# Tuning a minibinder against an ArsR family regulator

The target is a bacterial ArsR family transcriptional regulator.

Target sequence: MGTYQEGLGALGDPTRRAIFERLGRGPCAVGELAAELPVSRPAVSQHLKVLVRVGLVTCEAVGTRRVYRLDPQGVDALRTYFEHFWTQALTGFSQAVEAPPREDNDT

Starting binder: SKKEKLILKVLIIRKRVMPKIPVKNPEDYIIKLIKEAELMDLFAEIQKADEPDEEKVDKKIKKILSELSGVSEEDIDEAIKAAMKAVN

Predicted structure:
């Protein structure tokens, strides 16, 4: 519950969203992300740290490089949260519409 | 009310419009998740506002959906209009 809420906050930043989207195409190192996005290497690194902290991204060492990838468990938790949220929102709205007769002004 | 109509519009878009957008690869799936988050933020904004601005809401909806590939703005407008009438 808490981890996916932090993931939502983390994706509020447009640059961090762009990094997250790029990782959807596969693993990437900081240098590759900085080359593909209008973002400096230090800024990319800072955004990646946030994404790792909230559980949406993982990091592994490949030789002397750090390679970042989406964390499938974090992504699935976010998807599950969205499905739950929208199910509750739709059900609540539908029940409000189907509630006992509306008060109408007969006059 | 205006607020209830905007809430319904967002719900219909999530239920009837967004699922029709194809997901052919993992990148499309991630983009769709991000747009779901943006739509959820919009839903919360409408809920919080006393008098939500319909024009701003419509612009945000169109921006969210147009950034998903394969859906024209005209098709978006038609889908929203059809879904809103089906609720009446």
């Amino acid at each position: 519950m808490g981890t996916y809420q932090e993931g939502l906050g983390a994706l509020g930043d447009p640059t961090r969203r762009a990094i997250f989207e790029r990782l959807g195409r596969g693993p990437c190192a900081v240098g590759e992300l900085a080359a593909e996005l209008p973002v400096s290497r230090p800024a990319v690194s800072q955004h990646l740290k946030v994404l790792v902290r909230v559980g949406l991204v993982t990091c592994e060492a490949v030789g002397t490089r750090r390679v970042y990838r989406l964390d499938p468990q974090g992504v699935d938790a976010l998807r599950t949260y969205f499905e739950h949220f929208w199910t509750q929102a739709l059900t609540g709205f539908s029940q409000a519409v189907e509630a006992p007769p509306r008060e109408d002004n007969d006059t | 009310s205006k607020k209830e109509k905007l809430i319904l519009k967002v719900l219909i878009i999530r239920k009837r419009v967004m699922p029709k957008i194809p997901v052919k690869n993992p990148e499309d799936y991630i983009i769709k998740l991000i747009k779901e988050a943006e739509l959820m933020d919009l839903f919360a904004e409408i809920q919080k506002a006393d008098e939500p601005d319909e024009e701003k809401v419509d612009k945000k909806i169109k921006k969210i959906l147009s950034e998903l590939s394969g859906v024209s703005e005209e098709d978006i407008d038609e889908a929203i209009k059809a879904a809103m009438k089906a609720v009446n």

All structures and binding effects described here come from computation, not experiment.

## 1. I34Y+F43M

Predicted binding was far weaker with I34Y+F43M, so the starting design remained the current lead. On binder helix 2, I34 had rested against target R17, F20 and E21, and F43 against target F85, W86 and A89. The mutant could not be placed reliably. Tyrosine may have been too bulky, but neither mutation was tested alone.

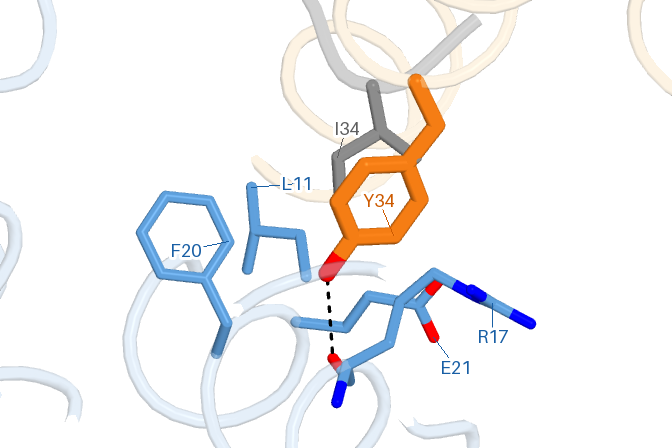
I34Y beside target L11, R17, F20 and E21, with the old side chain gray, the new one orange and target residues blue. In every panel, a dashed line is a polar contact in that particular model; a bond that most other predictions lack is treated as absent in the text.

## 2. M40L+F43V

M40L+F43V badly underperformed the current lead in silico. Binder M40 had reached into a hydrophobic patch of target L8, Y81, F82, F85 and W86, with binder F43 alongside. No dependable model of the complex emerged, so it is only an inference that the shorter side chains left this patch underfilled.

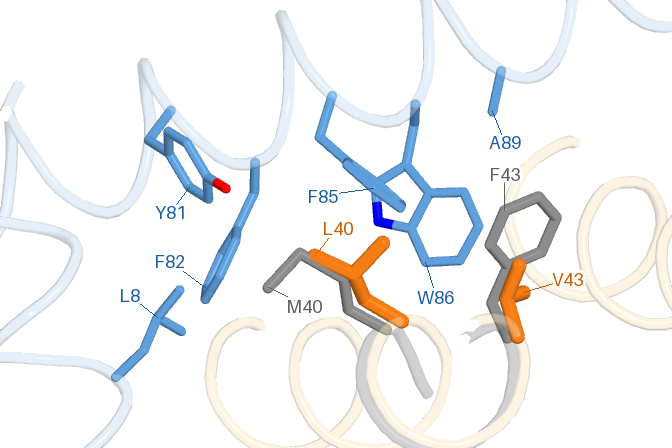
M40L+F43V overlaid on the earlier design's pose, with target L8, Y81, F82, F85, W86 and A89.

## 3. L33Y+E36D

L33Y+E36D was expected to hurt binding and was dropped. Binder L33 had touched target R79 and F82, while E36 lay against target F82 and W86. The mutant's position was uncertain, though a larger ring or a shorter acid could plausibly have disturbed the fit around target F82.

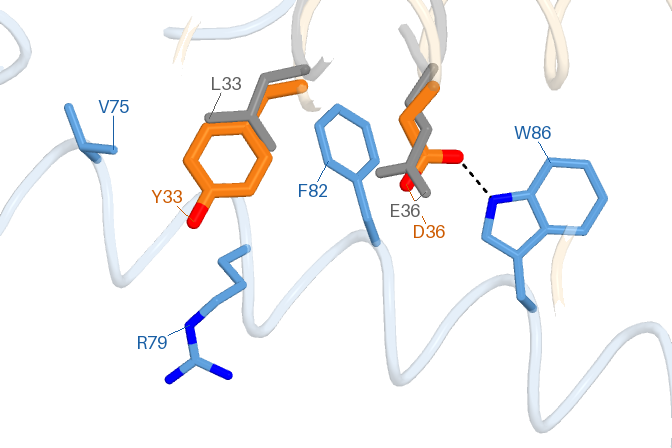
L33Y+E36D with target V75, R79, F82 and W86.

## 4. M40I+L68K

M40I+L68K outperformed the starting design in silico and became the current lead. Binder I40 kept methionine's hydrophobic partners except target Y81. In a binder loop, L68 had made no lasting contact, whereas K68 formed a salt bridge with target E21. That charge pair is an appealing explanation, but either mutation could have supplied the gain.

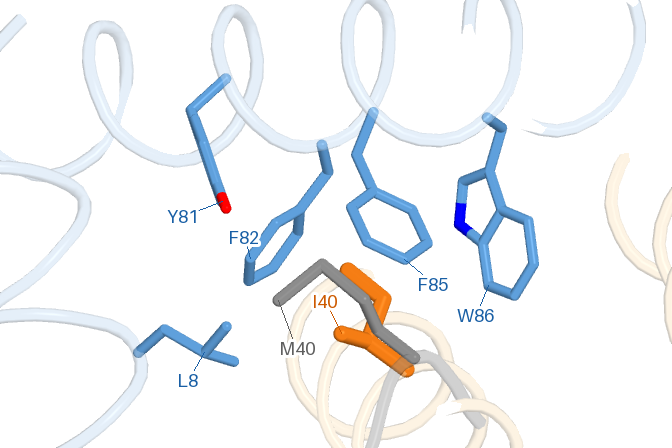
M40I among target L8, Y81, F82, F85 and W86.

## 5. I30W

I30W made predicted binding much weaker than the current lead's. The tryptophan, on helix 2, still met target F20, G24 and L70, and added a hydrogen bond to the G24 backbone. However, binder I31 and I34 lost target E21, and binder A37 lost target F82. Despite some new contacts nearby, the large ring probably displaced its neighbors.

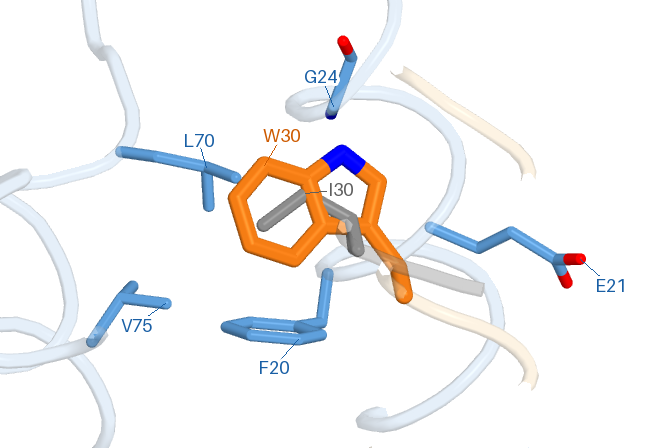
I30W with target F20, E21, G24, L70 and V75.

## 6. I34T

With I34T, predicted binding was far stronger, and this mutant took over as the current lead. Threonine preserved the packing against target F20 and E21 and added a hydrogen bond to E21. It is branched like isoleucine but smaller and carries a hydroxyl, which likely suited a spot where an aromatic ring adjoins an acid.

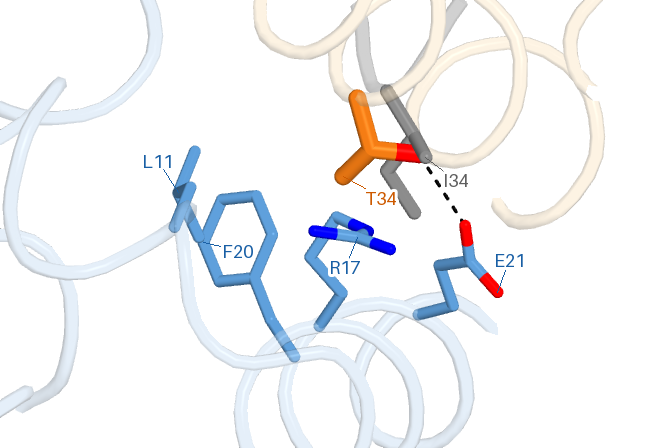
I34T beside target L11, R17, F20 and E21.

## 7. E36L+F43Y

E36L+F43Y fell far short of the current lead in silico. Binder E36 had been hydrogen bonding to target W86, which a leucine side chain cannot do, and F43Y added a hydroxyl to a ring facing nonpolar target F85, W86 and A89. Either could have been costly, but there was no trustworthy bound structure to inspect.

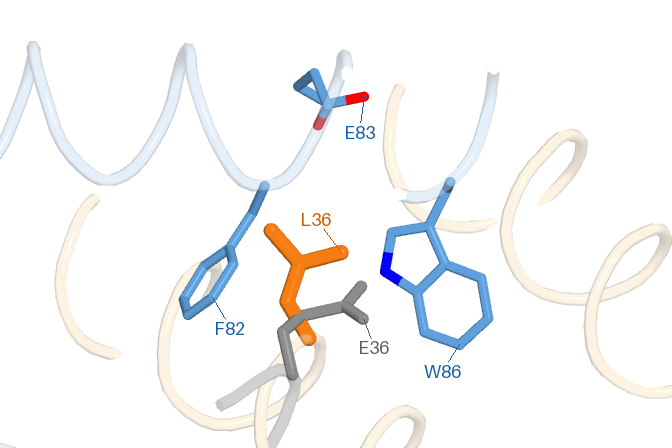
E36L near target F82, E83 and W86.

## 8. I7L+A44K

I7L+A44K was expected to help, and both mutations joined the current lead. On binder helix 1, L7 touched target F93 as isoleucine had. On helix 2, K44 reached target F85, which alanine had not, perhaps using its long hydrocarbon stem. Binder L11 also traded target L90 for A89. The two mutations' shares of the gain were not directly separated.

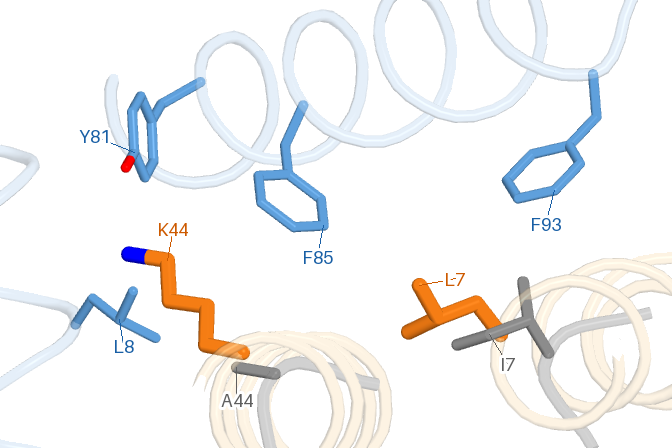
I7L+A44K with target L8, Y81, F85 and F93.

## 9. E27K+A37M

Predicted binding dropped sharply with E27K+A37M. On helix 2, E27 had made a salt bridge with target R25 and a backbone hydrogen bond with target G24. Lysine lost both and set a positive charge beside the arginine. Binder M37 added target L8 and R17 to alanine's contacts, so charge reversal, crowding or both may have been responsible.

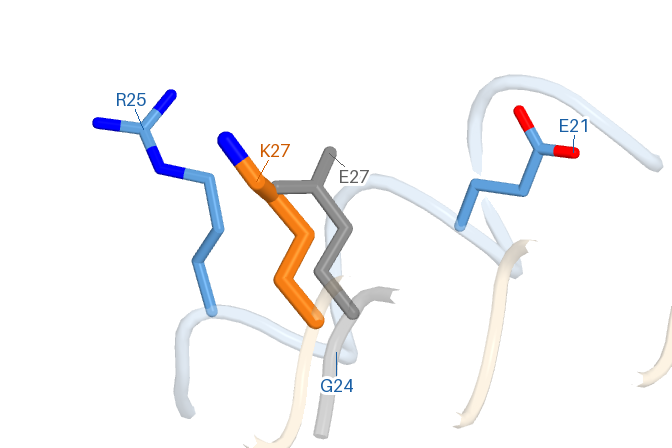
E27K near target E21, G24 and R25.

## 10. E38Q

E38Q left predicted binding essentially unchanged and was not kept. On helix 2, glutamine replaced the salt bridge to target R17 with a hydrogen bond while still lying against it. A neutral polar partner of the same length apparently served that arginine about as well.

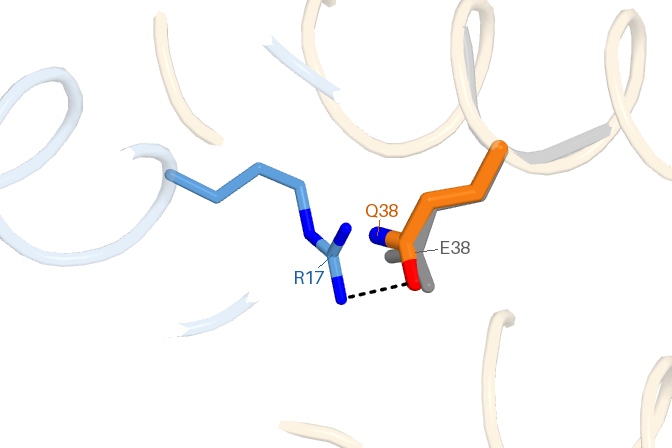
E38Q beside target R17.

## 11. L7I+D41L

L7I+D41L roughly tied in silico, so the current lead stood. Returning to isoleucine at binder position 7 lost the steady contact with target F93. Binder L41 settled against target L8, which aspartate had only grazed. Small gains and losses may have cancelled, or neither mutation mattered much.

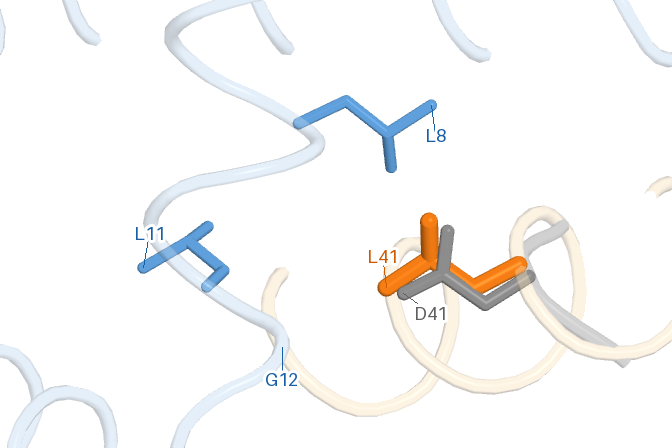
D41L near target L8, L11 and G12.

## 12. R14L

R14L underperformed the current lead in silico. Both side chains lay against target W86 from helix 1, while elsewhere binder E36 gained packing with W86 and binder Y29 lost target R79. These contacts do not clearly explain the result, although arginine can offer an aromatic ring a cation–π interaction that leucine cannot.

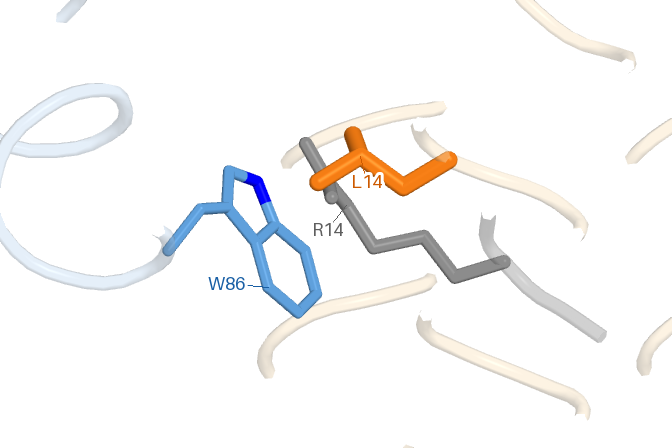
R14L beside target W86.

## 13. E4K+E38Q

E4K+E38Q made little difference to predicted binding, and the current lead was retained. On helix 1, K4 leaned on target F93, which E4 had hardly reached, but binder L7 lost that same partner. Binder Q38 again hydrogen bonded to target R17. Both changes looked like even exchanges.

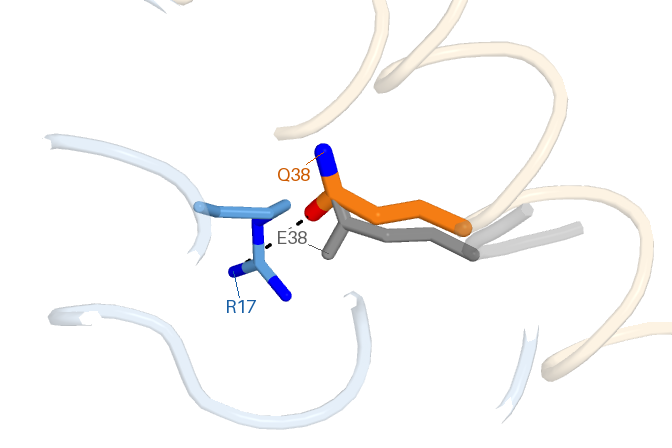
E38Q with target R17.

## 14. R14M+I31E

Predicted binding was weaker for R14M+I31E than for the current lead. Binder M14 maintained contact with target W86 but, like leucine, lacked arginine's charge. On helix 2, E31 brought a negative charge close to target E21, where isoleucine had simply packed. Repulsion was a likely cost, though both mutations may have contributed.

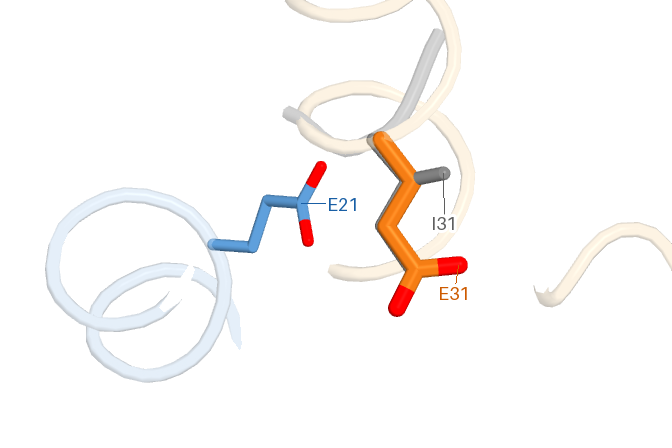
I31E beside target E21.

## 15. K15F+E38D

K15F+E38D was expected to hurt and was set aside. On helix 1, F15 reached target W86 and L90, where lysine had held no steady contact in the current lead. Binder D38 kept the salt bridge to target R17 but no longer packed against it. The shorter acid may have fitted less well, or the new ring may have shifted the interface.

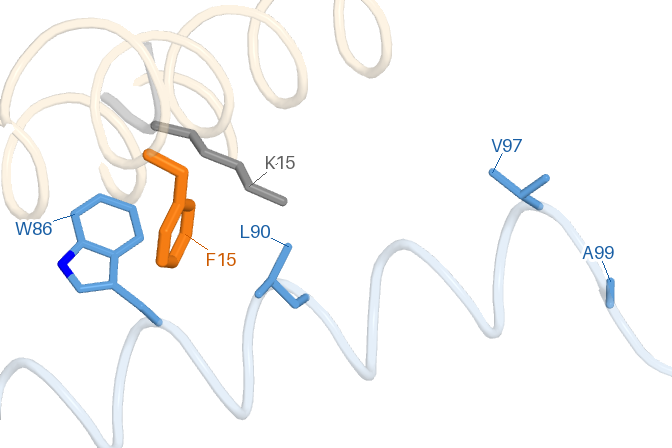
K15F with target W86, L90, V97 and A99.

## 16. V10M+F43M

In silico, V10M+F43M underperformed the current lead. Binder V10, on helix 1, had only brushed target W86, and M10 found no stable partner. Binder M43 kept target F85 and W86 but lost A89, and binder K44 came away from F85. Losing the phenyl ring was the likelier cause, though it was not isolated.

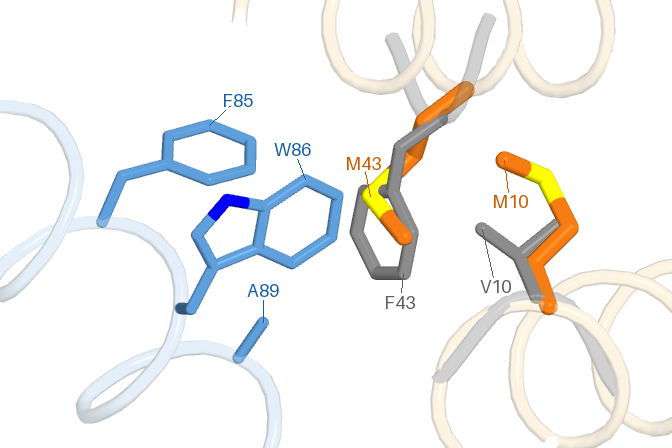
V10M+F43M with target F85, W86 and A89.

## 17. Y29M+E36I

Y29M+E36I gave far weaker predicted binding than the current lead. On helix 2, M29 lost tyrosine's contact with target R79. Binder I36 sat against target F82 and W86 but could not reproduce glutamate's hydrogen bond to the tryptophan. Either loss could have driven the decline.

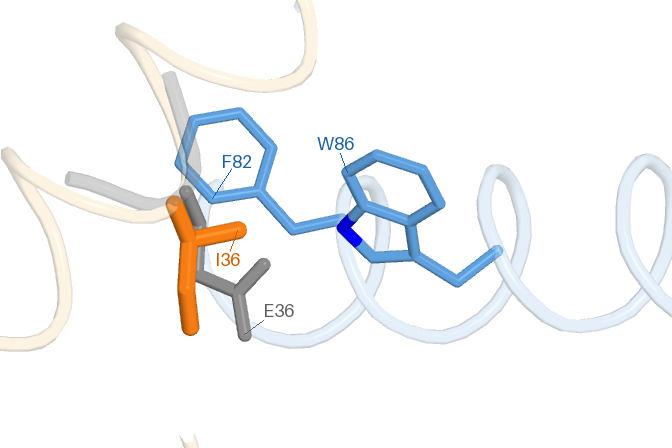
E36I beside target F82 and W86.

## The final design and what the predictions favor

The best design was mutant 8, carrying I7L+I34T+M40I+A44K+L68K. Its predicted binding was far stronger than the starting design's, and its interface was modelled with confidence.

Final binder: SKKEKLLLKVLIIRKRVMPKIPVKNPEDYIIKLTKEAELIDLFKEIQKADEPDEEKVDKKIKKILSEKSGVSEEDIDEAIKAAMKAVN

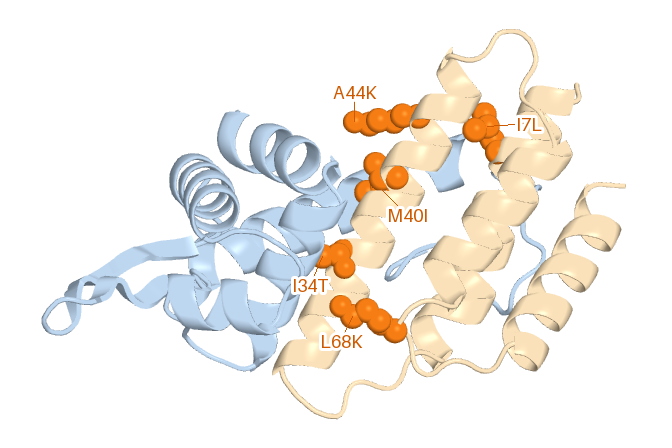
The final complex, with the target pale blue, the binder pale orange and side chains that differ from the start as orange spheres.

The predictions favored nonpolar cover for the target's aromatic stretch. Binder L33, A37, L39, I40 and F43 covered target F82, F85 and W86, with K44 also against F85, while binder L7, L8 and L11 met target F93. Around target W86, arginine was preferred at binder position 14. Every mutant replacing binder E36 or F43 did worse, although each carried a second mutation.

Along target R17 to R25, the predictions favored modest size and matched polarity. The clearest preferences were for a small hydrogen-bonding threonine at binder position 34 and isoleucine over tryptophan at 30. Glutamate or glutamine at 38 suited target R17. Paired mutations also supported, less firmly, an acid at 27 facing target R25 and a lysine at 68 facing target E21.

The models argued against bulky residues at binder positions 30 and 34, and more tentatively at 33 and 37. They also disfavored mutants that placed like charges beside target E21 or R25, or swapped the polar partners of target W86 for purely hydrophobic ones.